The nanobody covered a stretch of lysozyme's surface with two distinct faces. On one, acidic side chains lay among the hydrophobic residues of strands and loops. On the other, helices rich in small residues ran beside a tryptophan and a pair of arginines.

Target sequence: MQISAEGLKIIQSAEKFEPKFYYENAHIATVGWGHALTTPAGQLIDYDVFGRAKADQLAREAMQRMFGKQEITVPEADALLTKDLARFVAAVNAVADDKTYQCEFDAMVSMAFNIGTAGFASSAVARLHKAGNRKVGQVSMSALSAAAKNKASPTDIKIAFVRWSNVNGAYSLGLFRRRLAEIMVYGGMKAEDALKTAWSFKG

Starting nanobody sequence: QWQLVESGGGLVQAGGSLRLSCTASGFPFSKYHLGWYRQTAGNEREWVAFISGGGNQEYADSVKGRFTISRDNAKNTVYLQMNSLKPEDTAVYYCAADRGRWKPTSWGQGTPVTVSS

Here is the predicted structure of the unmutated complex.
Amino acid sequence: MQISAEGLKIIQSAEKFEPKFYYENAHIATVGWGHALTTPAGQLIDYDVFGRAKADQLAREAMQRMFGKQEITVPEADALLTKDLARFVAAVNAVADDKTYQCEFDAMVSMAFNIGTAGFASSAVARLHKAGNRKVGQVSMSALSAAAKNKASPTDIKIAFVRWSNVNGAYSLGLFRRRLAEIMVYGGMKAEDALKTAWSFKG
Amino acid sequence: QWQLVESGGGLVQAGGSLRLSCTASGFPFSKYHLGWYRQTAGNEREWVAFISGGGNQEYADSVKGRFTISRDNAKNTVYLQMNSLKPEDTAVYYCAADRGRWKPTSWGQGTPVTVSS
Repeated sequence: MQISAEGLKIIQSAEKFEPKFYYENAHIATVGWGHALTTPAGQLIDYDVFGRAKADQLAREAMQRMFGKQEITVPEADALLTKDLARFVAAVNAVADDKTYQCEFDAMVSMAFNIGTAGFASSAVARLHKAGNRKVGQVSMSALSAAAKNKASPTDIKIAFVRWSNVNGAYSLGLFRRRLAEIMVYGGMKAEDALKTAWSFKG
Repeated sequence: QWQLVESGGGLVQAGGSLRLSCTASGFPFSKYHLGWYRQTAGNEREWVAFISGGGNQEYADSVKGRFTISRDNAKNTVYLQMNSLKPEDTAVYYCAADRGRWKPTSWGQGTPVTVSS
């Protein structure tokens, strides 16, 4: 299977377009639709590793090396996203079957893109989907928020998704809202409606 | 330079216990997801256990209830406590570190575990 436009809407809304490099919540130099910048040796440009001044220099050098400039266009960011998605699509195809709905696939690709292929493959989301435990049912945003904060046992697909709501070891409302949107798309809601509903949750 | 070094492997009788350790150097350990994998000769690596940077734990069905993954960020170390060991747990055990979507999994060199009847 391949990601559809609905899955891309989740990723592009959650990552937001950035034409210049910036440091995302985990302190990684990032550009476009969430493309991580690396040194020529393939190291992530993390300012906790290099210090801010050195990380800035490395990020500027990466932008120059990749694009010949410090500001990219939407078409350039789209091309990066297409290349970046290939391995996440492959990771989700490893657990998908002929009974997997497109909306389930799209939500899982969005999650895998955020948490990584190893994180996705090891997740309760991957295990529950492969086992056929795919029903979302009723969504209570406050109950799921509590489950995420308490690291509740991943006994259903919704709890399995929201367990991935941390950055740097701490709960992130932004990641929780992303998991909510992915849960609702997994359950068949259109991405635009899922994103609107998820971002209405304030805490 | 990023390094992962496994230790604690050895020979143990069925029903026994071992604790594997994996010590990391050269990177901000607390930000990484850690995992344990195992490999027998002629087979692909099998995932065993995972602990996220946030502390979320996941286990393969074959080890659930018997193995426990934990981490000590102050010591840059991830552990695998293996209880009620079976002959089918015999493998080379590898730790892995993953920064999420941005970096491929980094591997240690492995520590052999042999469970005798």

All structures and binding outcomes here were predicted by computation, with no affinity measurements behind them. Residues are numbered sequentially along each chain, not by an antibody scheme.

## Mutant 1: Lys31 to Arg, Trp102 to Tyr

In the binder's CDR1, Lys31 hydrogen-bonded to the target's Ala26 backbone and formed salt bridges with Asp46 and Asp48. In CDR3, Trp102 rested against target Glu24, Ala26, Ile28, Ala36 and Leu44. Relative to the starting design, the two substitutions made the predicted interaction stronger, and this mutant became the running best.

Arg31 kept the Asp48 bridge and both touched and hydrogen-bonded to target His27. Tyr102 retained most of the packing and added a hydrogen bond to Glu24. A phenol plausibly suited this hydrophobic patch with its acidic edge, though either substitution could have supplied the gain.

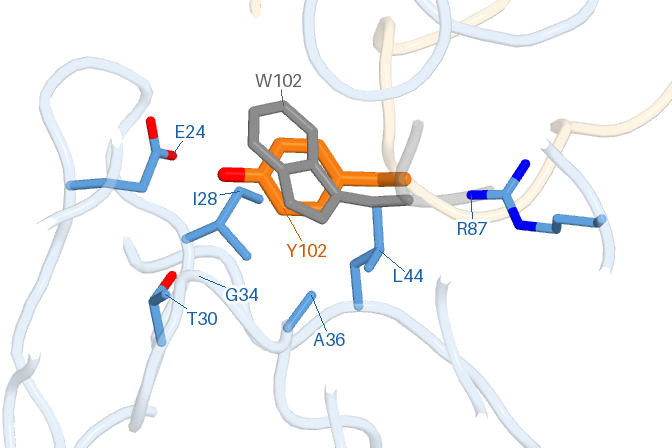
Binder Trp102 (gray) to Tyr (orange), with target residues in blue, including Glu24, Ile28, Ala36 and Leu44. In every panel, a dashed line is a polar contact in that particular model; a bond that most other predictions lack is treated as absent in the text.

## Mutant 2: Gln57 to Ile

Gln57, in CDR2, only grazed target Arg163. The predicted binding verdict was an improvement, and Ile57 was carried forward.

Isoleucine made no lasting target contact, although neighbouring Asn56 gained packing against target Trp164. The branched side chain may have steadied the local backbone, an indirect effect that the contacts could not establish.

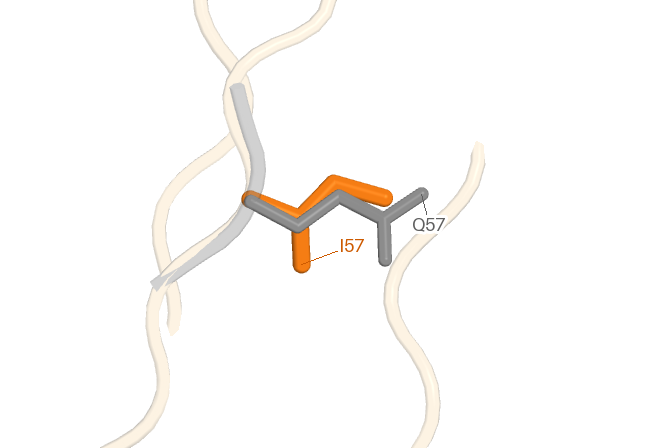
Binder Gln57 to Ile, with no target residue near enough to be drawn.

## Mutant 3: Asn56 to Lys

Binder Asn56 hydrogen-bonded to the target's Arg163 backbone and leaned on Trp164. The lysine variant's predicted engagement faded sharply, and Asn56 stayed.

This mutant could not be placed reliably on the target. A long, positive side chain beside Arg163 may have been repelled.

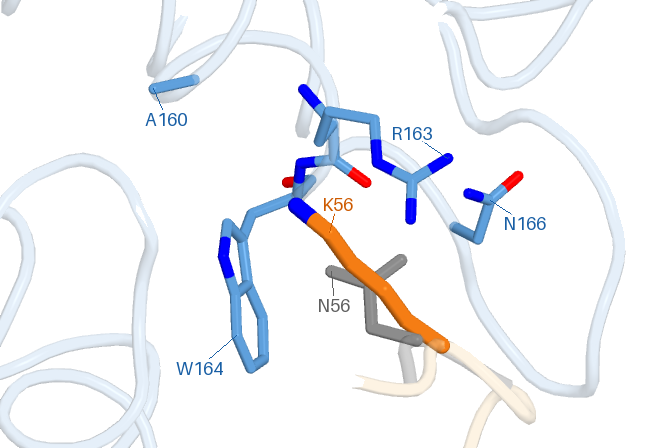
Binder Asn56 to Lys, overlaid on the earlier design's pose near target Arg163, Trp164 and Asn166.

## Mutant 4: Asp98 to Phe

Asp98, in CDR3, lay against target Ala118. Compared with the running best, phenylalanine weakened the modelled interaction and was not kept.

Phe98 still touched Ala118, but binder Phe50 lost that contact, and binder Lys103 left target Leu44. New polar contacts appeared from binder Glu58 to target Arg163 and from binder Arg101 to the target's Gly34 backbone. The bulky ring perhaps disturbed more than these could repay.

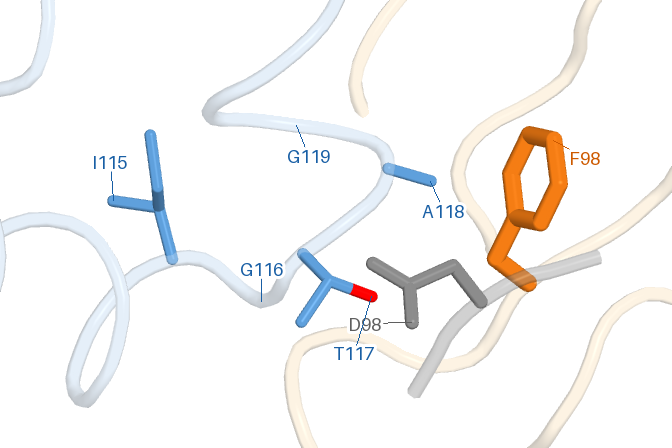
Binder Asp98 to Phe beside the target segment from Ile115 to Gly119.

## Mutant 5: Lys103 to Gly

Lys103, also in CDR3, rested on target Leu44. Binding was computed to improve, and Gly103 joined the running best.

Glycine only brushed target Leu44 and Arg87. Binder Arg101 gained packing on target Asn114, while binder Arg31 and Asp98 lost theirs on Ala26 and Ala118, respectively. Removing the side chain may have relieved crowding or let the loop settle differently.

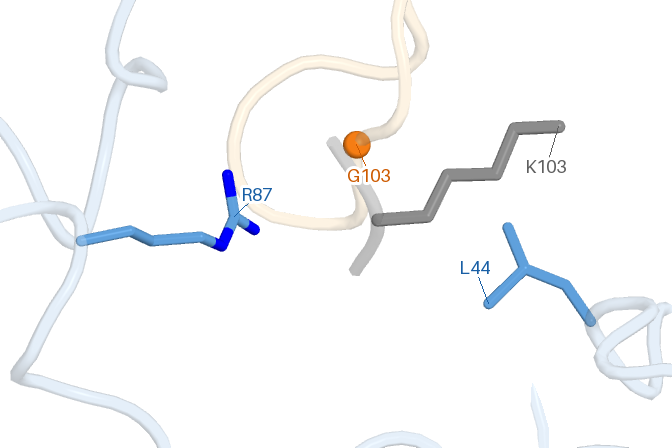
Binder Lys103 to Gly near target Leu44 and Arg87.

## Mutant 6: Phe50 to Tyr, Arg101 to Trp

Binder Phe50 sat against target Gly119, Ser122 and Trp164. Binder Arg101 formed a salt bridge with target Glu15, hydrogen-bonded to Gly34 and Arg87, and lay along Phe88, Phe113 and Asn114. This variant's engagement was predicted to fall steeply, and both substitutions were dropped.

No dependable binding pose emerged. Losing the charge pair with Glu15 was a plausible cost, but the added hydroxyl at position 50 could also have interfered.

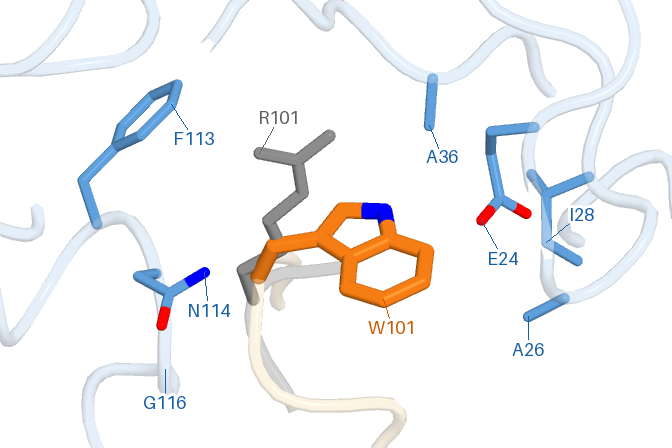
Binder Arg101 to Trp, with target residues including Glu24, Ile28, Phe113 and Asn114.

## Mutant 7: Pro28 to Ser, Asn56 to Trp

Binder Pro28 scarcely reached target Asp46, while Asn56 held the target's Arg163 backbone and Trp164. Relative to the running best, the pair made the predicted interaction far weaker and was discarded.

The pose was again uncertain. Tryptophan may have been too large for position 56, or losing proline may have loosened CDR1.

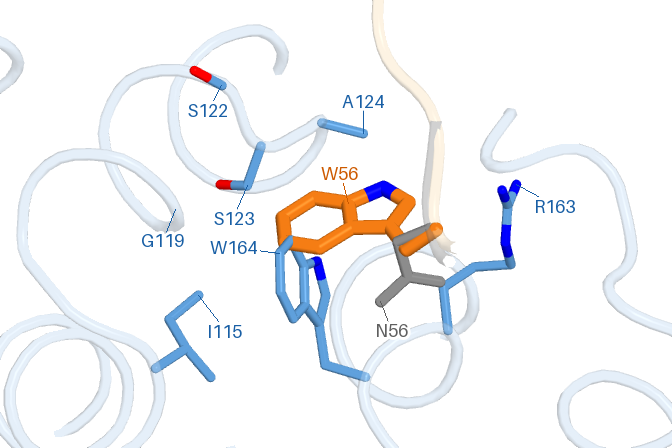
Binder Asn56 to Trp, overlaid on the earlier design's pose near target Ser122, Arg163 and Trp164.

## Mutant 8: Gly103 to Tyr

Binder Gly103 made only glancing contact with target Leu44 and Arg87. The computed verdict on tyrosine was much worse binding, so glycine remained.

Tyr103 packed against Leu44, and the contact changes elsewhere that had accompanied glycine were reversed. Binder Trp47 also lost its hydrogen bond to target Ser122. Bulk here seemed to buy a local contact at the expense of the wider fit.

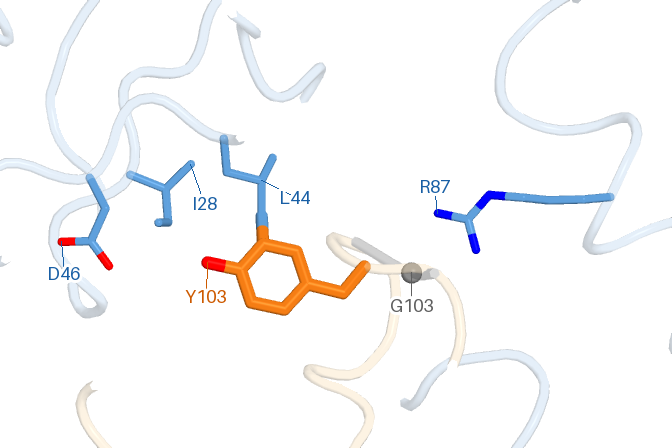
Binder Gly103 to Tyr among target Ile28, Leu44, Asp46 and Arg87.

## Mutant 9: His33 to Leu

His33, in CDR1, hydrogen-bonded to the backbone of target Ile115. The leucine variant's modelled engagement dropped greatly, and histidine was retained.

Leu33 touched target Trp164 instead, and the pose shifted. Binder Asp98 gained contacts with target Gly116 and Thr117, but binder Arg31 lost its hold on His27 and Asp48. Leucine's side chain cannot hydrogen-bond, so the shift suggested that histidine's bond had helped orient the nanobody.

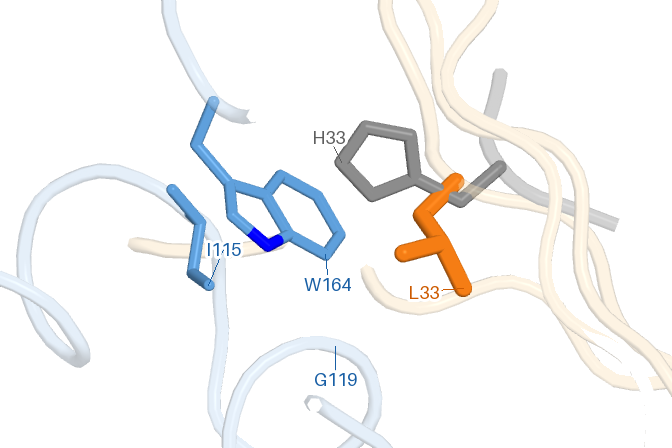
Binder His33 to Leu near target Ile115, Gly119 and Trp164.

## Mutant 10: Ser52 to Thr

Ser52, in CDR2, nestled against target Trp164. Threonine made the predicted interaction much weaker than that of the running best and was set aside.

Thr52 still met Trp164, but hydrogen bonds were lost from binder Arg31 to target His27 and from binder His33 to target Ile115. In a tight space, one extra methyl group may have been enough to displace CDR1.

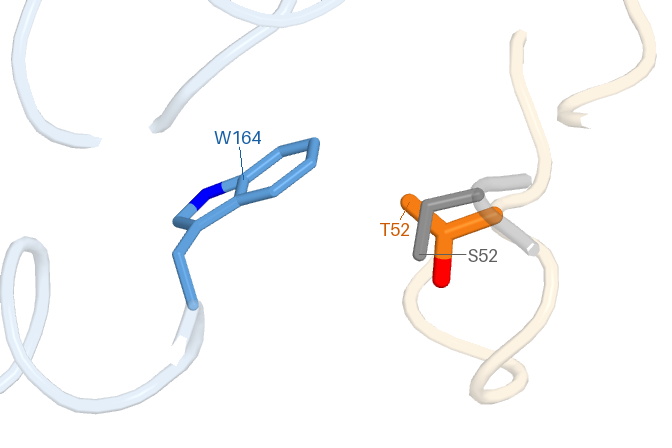
Binder Ser52 to Thr beside target Trp164.

## Mutant 11: Asn56 to Glu

Binder Asn56 still bonded to the target's Arg163 backbone and touched Trp164. Predicted binding held about steady with glutamate, and the running best was unchanged.

Glu56 lay against both residues and hydrogen-bonded to target Asn166, apparently trading one bond for another. Alongside the lysine and tryptophan mutants, this suggested a preference for moderately sized polar residues without positive charge.

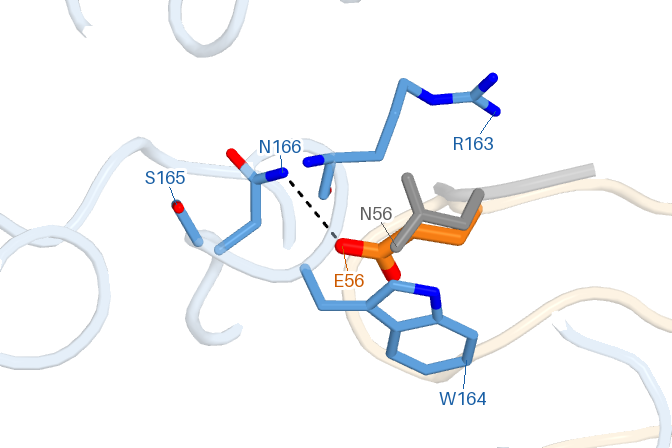
Binder Asn56 to Glu with target Arg163, Trp164, Ser165 and Asn166.

## Mutant 12: Arg31 to Lys, Gly100 to Pro

Binder Arg31 engaged target His27 and Asp48, while Gly100 skimmed target Ile115 and Gly116. This variant's engagement was expected to fade, and neither substitution was kept.

Lys31 contacted target Ala26, Asp46 and Asp48, and Pro100 made little contact. Binder Trp47 lost its bond to target Ser122, and binder Glu58 and Arg101 lost packing on Ser123 and Phe88, respectively. Proline may have constrained CDR3, but its effect was not isolated.

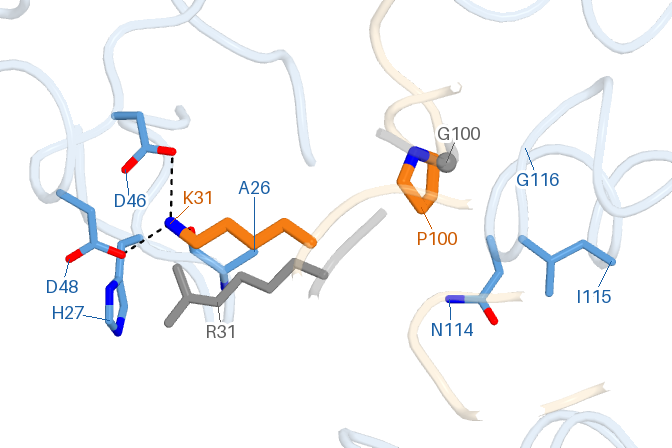
Binder Arg31 to Lys and Gly100 to Pro, with target residues including His27, Asp48, Ile115 and Gly116.

## Mutant 13: Arg31 to Tyr, Gly54 to Leu

Binder Arg31 paired with target His27 and Asp48, and Gly54 lay at the fringe of target Lys151, Asn166 and Gly169. Against the running best, the substitutions made the computed interaction far weaker, and both were rejected.

Tyr31 merely touched target Ala26, while Leu54 formed a backbone-to-backbone hydrogen bond with Gly169. Binder Arg101 lost contact with target Asn114. The missing salt bridge at position 31 or reduced flexibility at 54 could have been responsible.

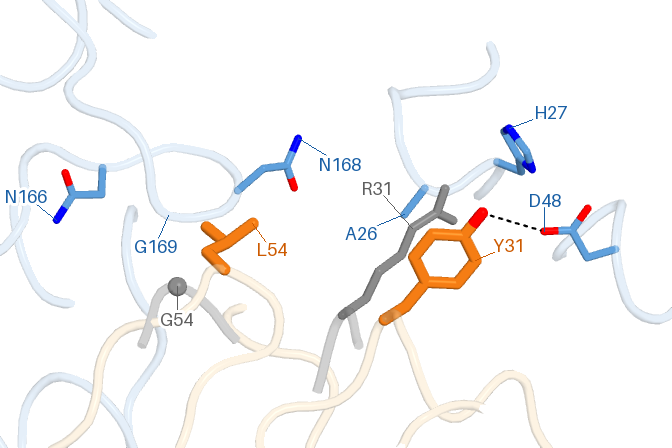
Binder Arg31 to Tyr and Gly54 to Leu, with target residues including Ala26, Asp48, Asn166 and Gly169.

## Mutant 14: Arg99 to Leu, Arg101 to His

Binder Arg99 bridged to target Asp46, bonded to the Ala26 backbone and lay across Ile28 and Leu44. Binder Arg101 reached target Glu15 alongside Phe88 and Phe113. Predicted binding worsened greatly, so both arginines stayed.

Leu99 kept only the Ile28 contact. His101 preserved much of the packing and hydrogen bonding but not the salt bridge, and binder Arg31 let go of target His27. Leaving two acidic residues without these partners probably contributed to the loss.

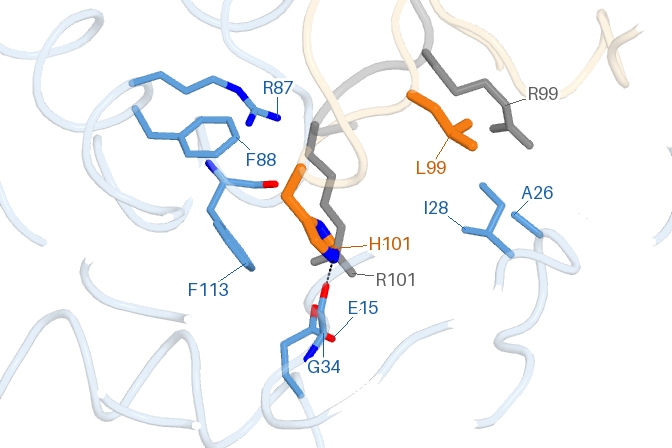
Binder Arg99 to Leu and Arg101 to His, with target residues including Glu15, Ile28, Phe88 and Phe113.

## Mutant 15: Phe50 to Tyr, Arg101 to Phe

Binder Phe50 covered target Gly119, Ser122 and Trp164, and Arg101 joined target Glu15 beside two aromatic rings. The variant's predicted engagement declined sharply, leaving the running best in place.

No trustworthy pose was obtained. Every replacement of Arg101 had fared poorly, consistent with a need for its charge, although each came with a second substitution.

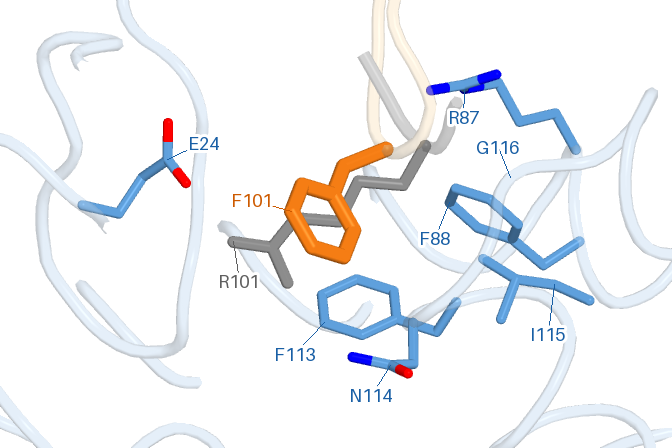
Binder Arg101 to Phe, with target residues including Arg87, Phe88, Phe113 and Asn114.

## Mutant 16: Arg31 to Lys, Gly103 to Arg

Binder Arg31 held target His27 and Asp48, while Gly103 hardly met target Leu44 and Arg87. Relative to the running best, the pair made the modelled interaction much weaker and was not adopted.

Lys31 again bonded to target Ala26, Asp46 and Asp48. Arg103 rested on Leu44, and binder Arg101 lost its packing on target Asn114. This echoed lysine and tyrosine at position 103, suggesting that bulk was unwelcome there, though Lys31 may have shared the cost.

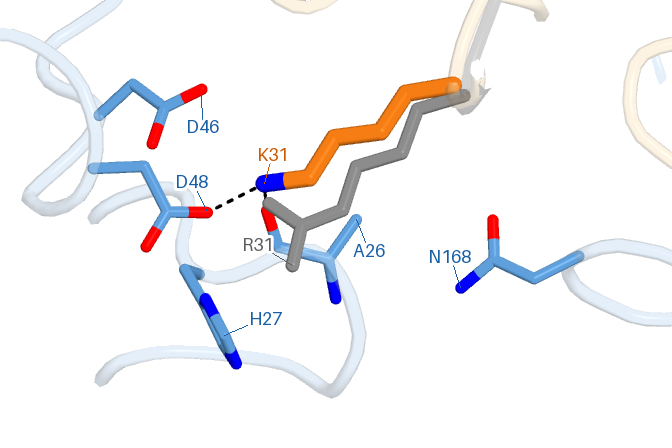
Binder Arg31 to Lys, with target residues including Ala26, His27, Asp46 and Asp48.

## What the predictions favored

The best design overall was mutant 5, combining Lys31 to Arg, Gln57 to Ile, Trp102 to Tyr and Lys103 to Gly. It was predicted to bind far better than the start, with moderate confidence in the modelled interface.

Final nanobody sequence: QWQLVESGGGLVQAGGSLRLSCTASGFPFSRYHLGWYRQTAGNEREWVAFISGGGNIEYADSVKGRFTISRDNAKNTVYLQMNSLKPEDTAVYYCAADRGRYGPTSWGQGTPVTVSS

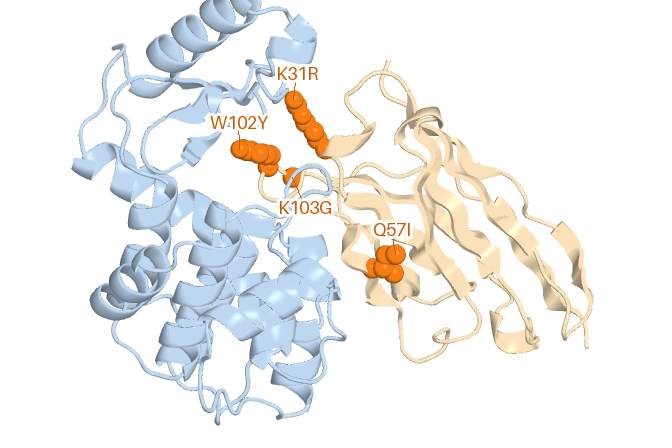
The final complex, with the target pale blue, the binder pale orange and side chains that differ from the start as orange spheres.

On the acidic face, the predictions favored binder arginines at 31, 99 and 101, paired respectively with target Asp48, Asp46 and Glu15. Binder Tyr102 complemented them with hydrophobic packing and a hydrogen bond to target Glu24. The evidence for all four came from paired substitutions.

Around target Trp164, they favored a close fit from the binder: aromatic Phe50, small Ser52, and Asn or Glu at 56, with His33 bonding to the target backbone nearby. Binder Trp47 and Glu58, never varied, held target Ser122 and Arg127. Binder Ile57 and Gly103 were preferred despite making almost no contact.

The predictions argued against lysine at binder position 56, added bulk at 52, 98 or 103, and giving up His33's hydrogen bond or the arginines' salt bridges for hydrophobic contact.